The target is a pyridoxamine 5'-phosphate oxidase family protein from Streptomyces.

Target sequence: MFQNDAFRALDRQECMRLLAKVPVGRVVYTRQALPAVLPVNFSLDADASVLLCTSPGSDLVRAIDGVVIAFEADEFDAASRSGWSVVVTGRATEVTDPAEHERLLQSGPSSWMPLRDAVFVRIESEMVTGRELRGTPGAR

Starting minibinder sequence: HDDDDDDARGIAIFWQINTLFIILAVIGANMARLERAGREDSDEYRQLRESYRSTLDRVASMLESIPDGLLSDAMYEYLMDQYDRYMS

Here is the predicted structure of the unmutated complex.
């Protein structure tokens, strides 16, 4: 693998720090063996698992509960030619325990919809990979 | 102005191809799960294998169509390394 200092691999701690900077990412999964990508609100739990917030009208939960999926978040700035992308791969499960669901309503990922409609999914951070694109070298 | 537009297009294409690699990783993980469960003869496994091949073919097609100079050498080499990884 050819490595360039401007486009480098990130370790797990760097990946987790970057994920904490953005509130939205994308779930990458299969539905009936076809690829699907869906934007979701998310946050990180204390054990570094990814918590998704989505609506009850979505087929997302039925498609991903109990299977391995990926979650990706990124941030790119074309002007500075810099950014990053982080992928978390792991088993996804719907949060159905009422005490855990209540905890997430109070302290979990934000949602633009009424909180009583929120559905939460947890992705175990079994594998975390990331890349960083470093921008133009600056005097600043 | 045109340089800024090319940078945005390059990042968008990179992201699109990277999304296909993520899809390949997810399909592969689910195929491995079924293999461990002894379900390689299932309709689900067959459909995943077909989806893996078609996704890989789409990656190859998109890589071939990238306009010269649109991606930095590092970005292009990364995508090619990833493609080679999923081809195996």
């Amino acid at each position: 693998m050819f490595q360039n200092d401007a486009f480098r691999a990130l370790d797990r701690q760097e990946c987790m720090r970057l994920l904490a900077k953005v509130p939205v990412g994308r779930v990458v999964y299969t539905r009936q063996a076809l690829p699907a990508v869906l934007p979701v609100n998310f946050s990180l739990d204390a054990d570094a698992s990814v918590l998704l917030c989505t609506s009850p009208g979505s087929d997302l939960v039925r498609a991903i509960d109990g299977v391995v999926i990926a979650f990706e978040a990124d941030e790119f700035d074309a002007a500075s030619r810099s950014g990053w992308s982080v992928v978390v791969t792991g088993r996804a499960t719907e949060v159905t325990d009422p005490a855990e669901h209540e905890r997430l309503l109070q302290s979990g990922p934000s949602s633009w919809m009424p909180l009583r409609d929120a559905v939460f999914v947890r992705i175990e951070s079994e594998m975390v990979t990331g890349r960083e694109l470093r921008g133009t070298p600056g005097a600043r | 102005h045109d340089d800024d537009d090319d940078d945005a297009r390059g990042i968008a294409i990179f992201w699109q191809i990277n999304t296909l690699f993520i899809i390949l990783a997810v399909i592969g993980a689910n195929m491995a799960r079924l293999e461990r469960a002894g379900r390689e003869d299932s309709d689900e496994y067959r459909q995943l294998r077909e989806s893996y091949r078609s996704t890989l073919d789409r990656v190859a097609s998109m890589l071939e169509s990238i306009p010269d100079g649109l991606l930095s050498d590092a970005m292009y080499e990364y995508l090619m390394d990833q493609y080679d990884r999923y081809m195996s």

All structures and binding outcomes described here are computational predictions, and none has been measured.

## Step 1: I22L

The substitution I22L, in binder helix 1, is predicted to be deleterious. Both isoleucine and leucine pack against target V28, E72 and V87, so the contacts alone do not explain the loss. The two residues are isomers, and the β-branched shape of isoleucine may fit this patch of β-sheet more closely. The starting design remains the parent sequence.

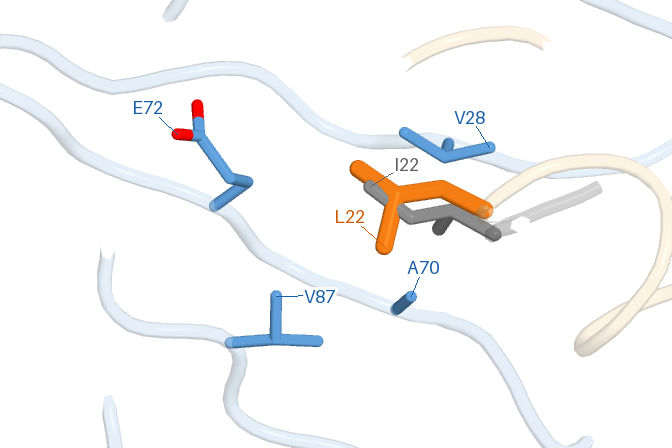
Close-up of I22L with target V28, A70, E72 and V87, showing the old side chain in gray, the new one in orange and target residues in blue. Only one of the repeated predictions is pictured each time, with dashes for its possible hydrogen bonds; a bond that most other predictions lack is treated as absent in the text.

## Step 2: D7G, V26L, I27V and D81E

Together, D7G, V26L and I27V in helix 1 and D81E in helix 3 are predicted to be strongly deleterious. In the parent sequence, binder D7 forms a salt bridge with target R81, and binder V26 sits against target V28, Y29, I69 and A70. Binder I27 only grazes target T30, while binder D81 has no consistent partner.

The variant cannot be placed on the target with confidence, so its contacts are unknown. Glycine may weaken the helix, and leucine may crowd the site that valine occupies, but no single substitution can be blamed. All four are discarded.

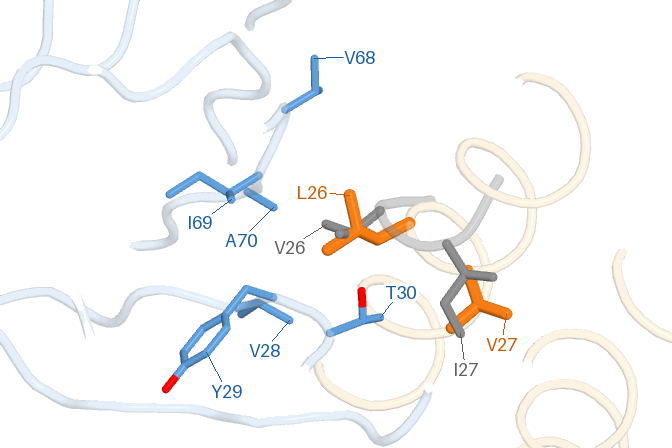
Close-up of V26L and I27V with target V28, Y29, T30, V68, I69 and A70.

## Step 3: A25I and Q47R

Pairing A25I in helix 1 with Q47R in helix 2 is predicted to be beneficial. Binder A25 has no regular contact with the target, whereas the larger isoleucine just reaches target T89. Binder Q47 packs against target A33, which the arginine only brushes. These small changes do not clearly account for the gain, and the two contributions cannot be separated. Both substitutions enter the parent sequence.

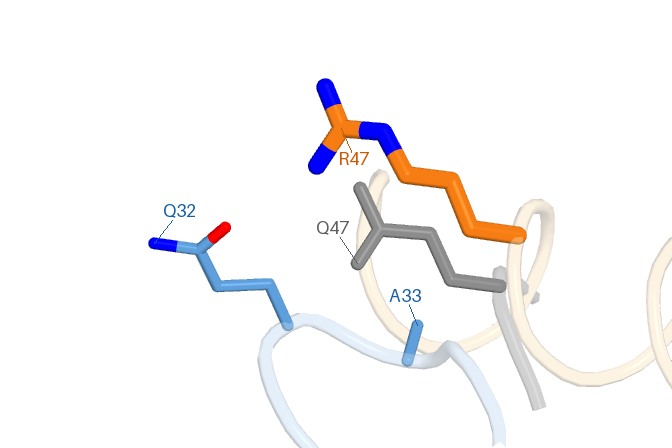
Close-up of Q47R with target Q32 and A33.

## Step 4: R39K

The prediction for R39K, in a binder loop, is neutral. Neither side chain engages the target consistently, and the positive charge is preserved, which probably explains the lack of effect. The parent sequence keeps R39.

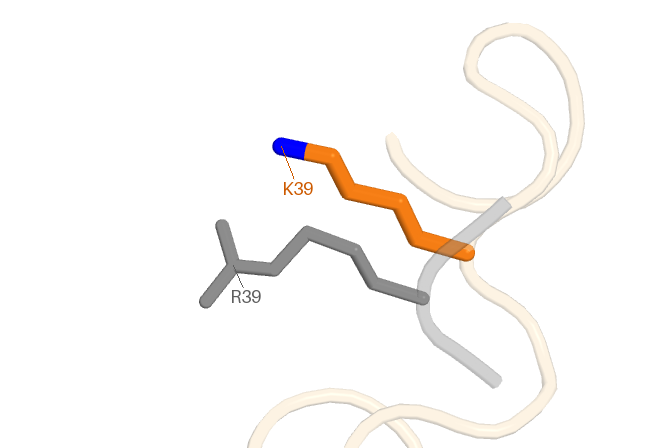
Close-up of R39K, with no target residue near enough to be drawn.

## Step 5: D5E, G69H, A74P and Y78W

This step combines D5E in helix 1, G69H in a loop, and A74P and Y78W in helix 3, and is predicted to be deleterious. Binder positions 5 and 69 make no stable target contact before or after. Binder A74 packs against target N4, while proline only lightly touches target N4 and F7. At binder position 78, tryptophan meets the same partners as tyrosine, target F7 and R131.

Introducing a proline and removing a loop glycine both restrict the backbone and could shift helix 3, although this step cannot identify the cause. The set is not carried forward.

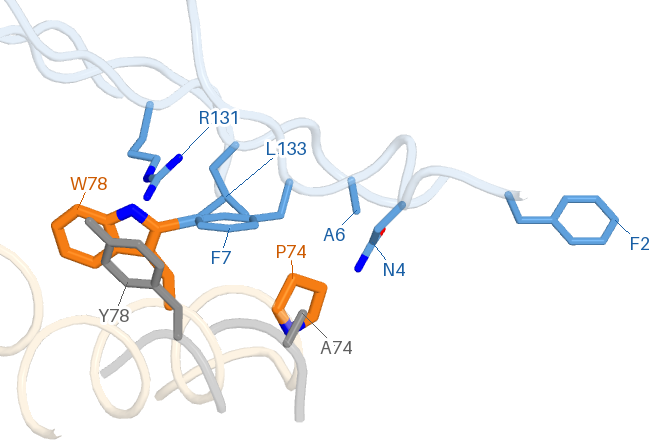
Close-up of Y78W and A74P with target F2, N4, A6, F7, R131 and L133.

## Step 6: F14A

F14A, in helix 1, is predicted to be deleterious. The binder's phenylalanine packs against target F7, and alanine is too short to maintain that contact. A new contact between binder W15 and target D74 evidently does not compensate. The likely cost is the loss of nonpolar surface buried against an aromatic partner, and F14 is retained.

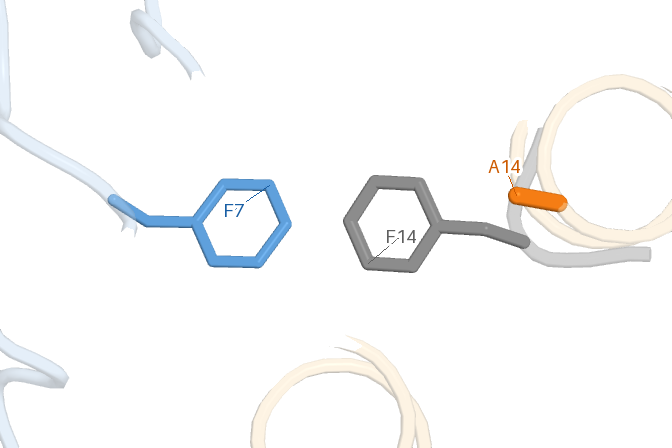
Close-up of F14A with target F7.

## Step 7: Y78W

On its own, Y78W is predicted to be beneficial. Tryptophan keeps the tyrosine's contacts with target F7 and R131, extends to target F76, S85 and L133, and adds a backbone hydrogen bond with R131. Helix 1 adjusts as well: binder F14 moves from target F7 to F76, and binder D7 and I11 now pack against target A78.

The larger indole ring appears to cover this largely nonpolar patch more fully. The loss in step 5 therefore probably comes from one or more of the accompanying substitutions, or from their combination with tryptophan. W78 joins the parent sequence.

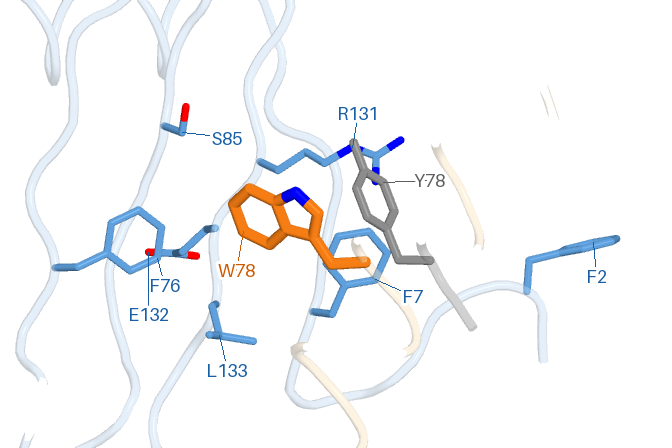
Close-up of Y78W with target F7, F76, S85, R131 and L133.

## Step 8: W15K

A beneficial effect is predicted for W15K in helix 1. The binder's tryptophan lies against target R26. Lysine instead forms a salt bridge with target D74 and packs against target F76, while binder F14 gains a contact with target L133. Lysine seems well suited to a site where an acid adjoins an aromatic ring, because its amine can pair with the first while its aliphatic stem rests on the second. K15 is carried forward.

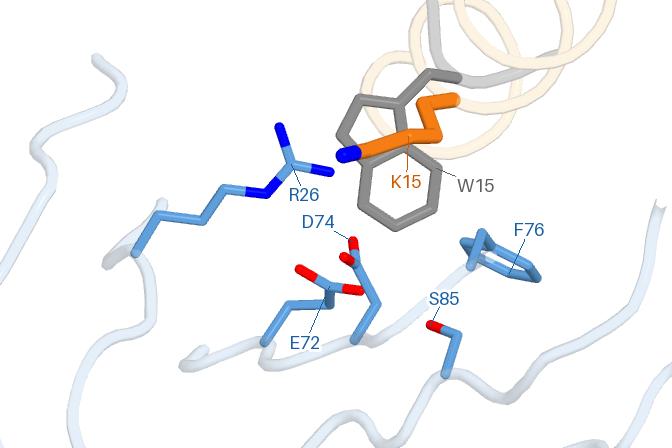
Close-up of W15K with target R26, E72, D74, F76 and S85.

## Step 9: D7E

Lengthening the acidic side chain with D7E is predicted to be neutral. Both binder residues pack against target A78, but glutamate loses the salt bridge that aspartate makes with target R81. This suggests that the ion pair contributes little to predicted binding, as is common for charges exposed to water. The parent sequence is unchanged.

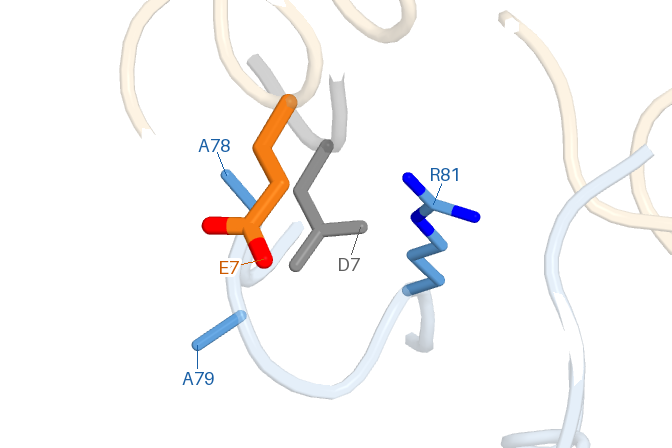
Close-up of D7E with target A78, A79 and R81.

## Step 10: I23V

I23V, in helix 1, is also predicted to be neutral. Valine is one carbon smaller than isoleucine but keeps its β-branching and its packing against target V28 and P35. The extra carbon appears dispensable here, although removing it brings no advantage, and I23 stays.

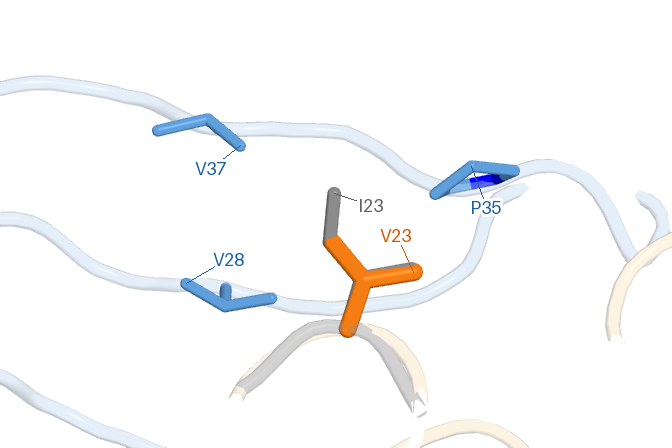
Close-up of I23V with target V28, P35 and V37.

## Step 11: L70G

The loop substitution L70G has a neutral predicted outcome. Binder L70 makes a backbone hydrogen bond with target R81, which becomes a marginal contact with glycine. Elsewhere, binder F14 and M75 shift onto target F7 from target L133 and R81, respectively. Binder N18 gains a hydrogen bond with target S85, and binder W78 loses target F76. These gains and losses may roughly cancel. The substitution is not adopted.

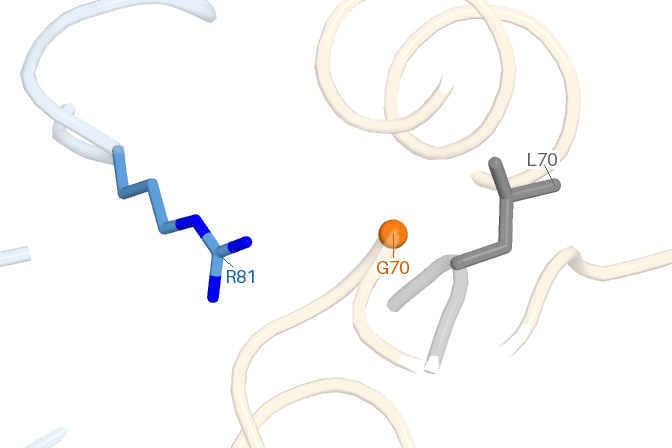
Close-up of L70G with target R81.

## Step 12: D4L, D7A, N18H and R85K

The combination of D4L, D7A and N18H in helix 1 with R85K in helix 3 is predicted to be beneficial. Binder D4 has no stable partner, whereas leucine packs against target A78 and A79. Alanine at binder position 7 gives up the salt bridge but rests against target A78 and R81. Binder H18 lightly touches target S85 and V87, where asparagine made no consistent contact. Binder R85 lies near the like-charged target R131, and lysine no longer makes that approach.

Among the unchanged binder residues, F14 exchanges target L133 for F7, K15 packs against target D74, M75 leaves target R81, and W78 leaves target F76. Nonpolar packing on the target's alanine-containing loop and reduced charge repulsion are both plausible sources of the gain, but neither is isolated. All four substitutions pass into the parent sequence.

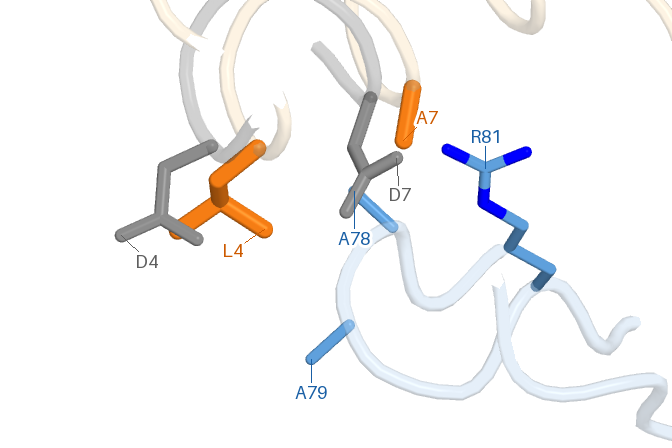
Close-up of D7A and D4L with target A78, A79 and R81.

## Step 13: H18F

H18F is predicted to be deleterious. Phenylalanine packs more fully against target S85 and V87 than histidine does, but three other contacts disappear: binder F14 with target F76, the packing of binder K15 against target D74, and binder A74 with target A6. The bulkier, nonpolar ring may gain its own contacts by displacing its neighbors. H18 is retained.

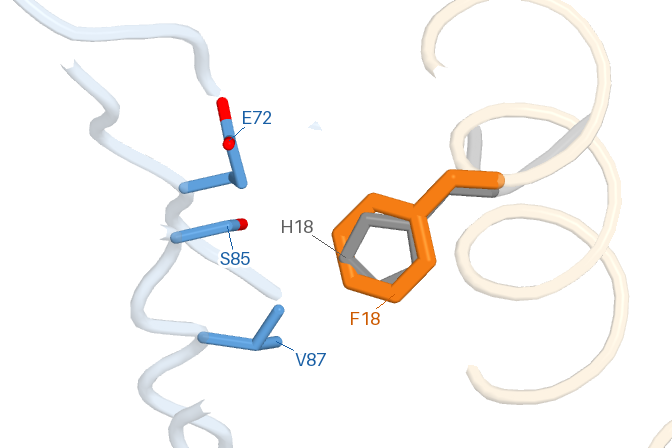
Close-up of H18F with target E72, S85 and V87.

## Step 14: D3P

Near the start of helix 1, D3P is predicted to be neutral. Binder D3 only skims target R81, and the proline variant forms a backbone hydrogen bond with that residue without a clear gain. Proline is often tolerated in the first turn of a helix, which may explain why it costs nothing here. The parent sequence keeps D3.

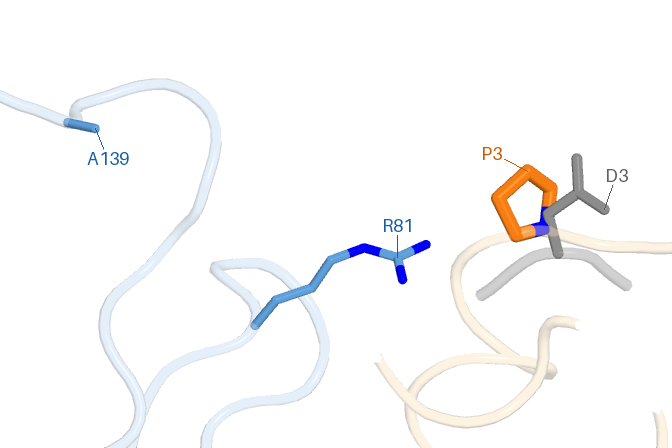
Close-up of D3P with target R81 and A139.

## Step 15: D3P and G10A

With G10A added in helix 1, the prediction for D3P remains neutral. This time binder P3 has no regular target contact, suggesting that its hydrogen bond in step 14 is not a firm feature. Neither glycine nor alanine at binder position 10 engages the target. Binder H18 gains a hydrogen bond with target S85, and binder A74 loses target A6. Neither substitution is kept.

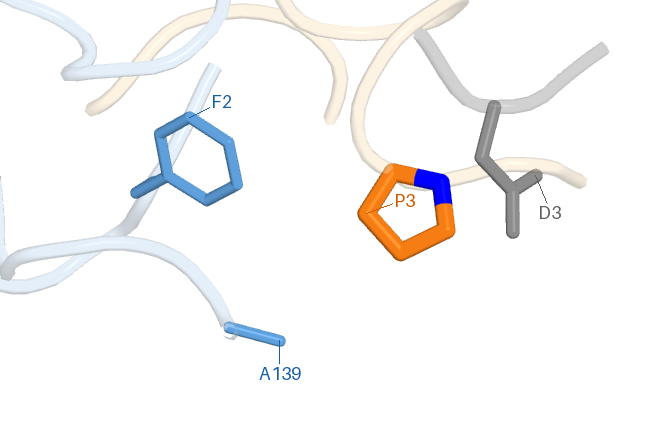
Close-up of D3P with target F2 and A139.

## Step 16: I22G

I22G is predicted to be strongly deleterious. The binder's isoleucine packs against target V28, E72 and V87, while glycine makes only slight contact with target V28 and A70. As in step 15, binder H18 bonds with target S85 and binder A74 loses target A6. Removing the side chain probably leaves a cavity in the interface, and glycine may also destabilize the helix. Taken with step 1, this suggests that the site needs both the bulk and the shape of isoleucine, which is retained.

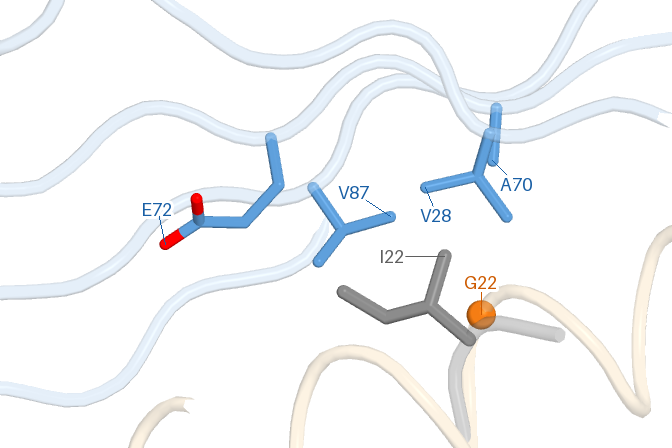
Close-up of I22G with target V28, A70, E72 and V87.

## Step 17: R33S

Shortening a helix 1 side chain with R33S is predicted to be neutral. Binder R33 has only a glancing contact with target V67, and serine has none, while binder N30 gains a hydrogen bond with target T30. The arginine appears to be peripheral, and the parent sequence is left as it is.

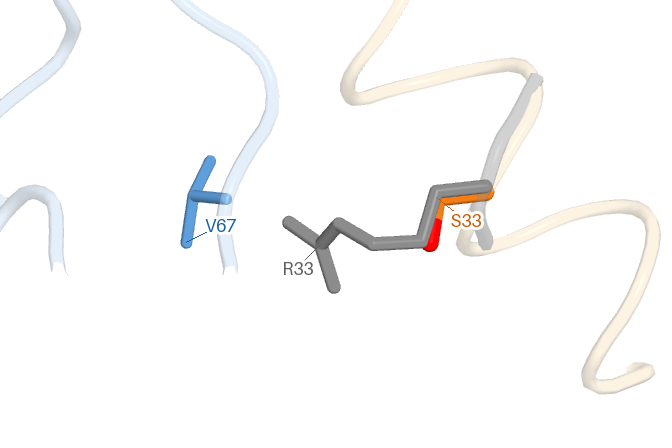
Close-up of R33S with target V67.

## Step 18: D73F

For D73F, in helix 3, the predicted effect is neutral. Neither binder residue makes a lasting contact with the target, so the aromatic ring probably finds no surface to bury against. It is not adopted.

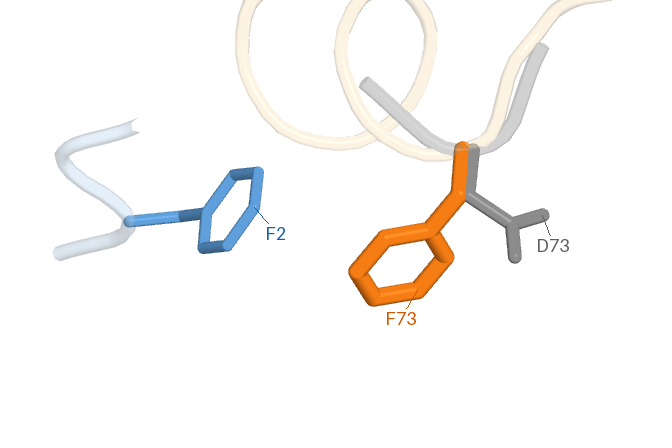
Close-up of D73F with target F2.

## Final design and target preferences

The best design is the one from step 12, which carries D4L, D7A, W15K, N18H, A25I, Q47R, Y78W and R85K. It is predicted to bind far better than the starting design, and its interface is modelled with confidence.

Final sequence: HDDLDDAARGIAIFKQIHTLFIILIVIGANMARLERAGREDSDEYRRLRESYRSTLDRVASMLESIPDGLLSDAMYEWLMDQYDKYMS

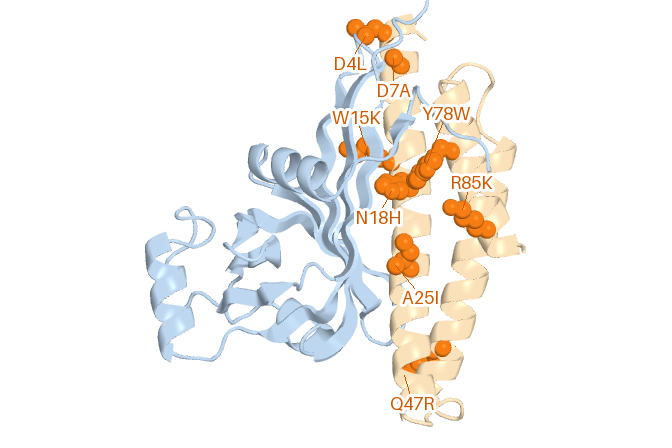
The whole final complex, with the target in pale blue, the binder in pale orange and side chains that differ from the start as orange spheres.

The predictions favor a mostly nonpolar face of helix 1 lying along the target's β-sheet. Isoleucine is preferred at binder position 22, against target V28, E72 and V87, while position 23 accepts isoleucine or valine against target V28 and P35. Binder V26 and A29 extend this surface to target V68, I69 and A70, and binder L48 and S51 contact target A33 from helix 2, although none of these four is tested alone.

Around target F7 and F76, the predictions favor large aromatic side chains at binder positions 14 and 78, phenylalanine and tryptophan respectively, with binder I11 and M75 packing alongside. Lysine suits binder position 15, where it pairs with target D74. Nonpolar residues at binder positions 4 and 7 near target A78, and lysine in place of arginine at binder position 85, are supported only as part of a group. A salt bridge to target R81 appears unnecessary.

The changes to avoid are glycine or leucine at binder position 22, alanine at 14 and phenylalanine at 18, along with the combinations in steps 2 and 5. Substitutions at the peripheral binder positions 3, 33, 39, 70 and 73 offer little predicted benefit.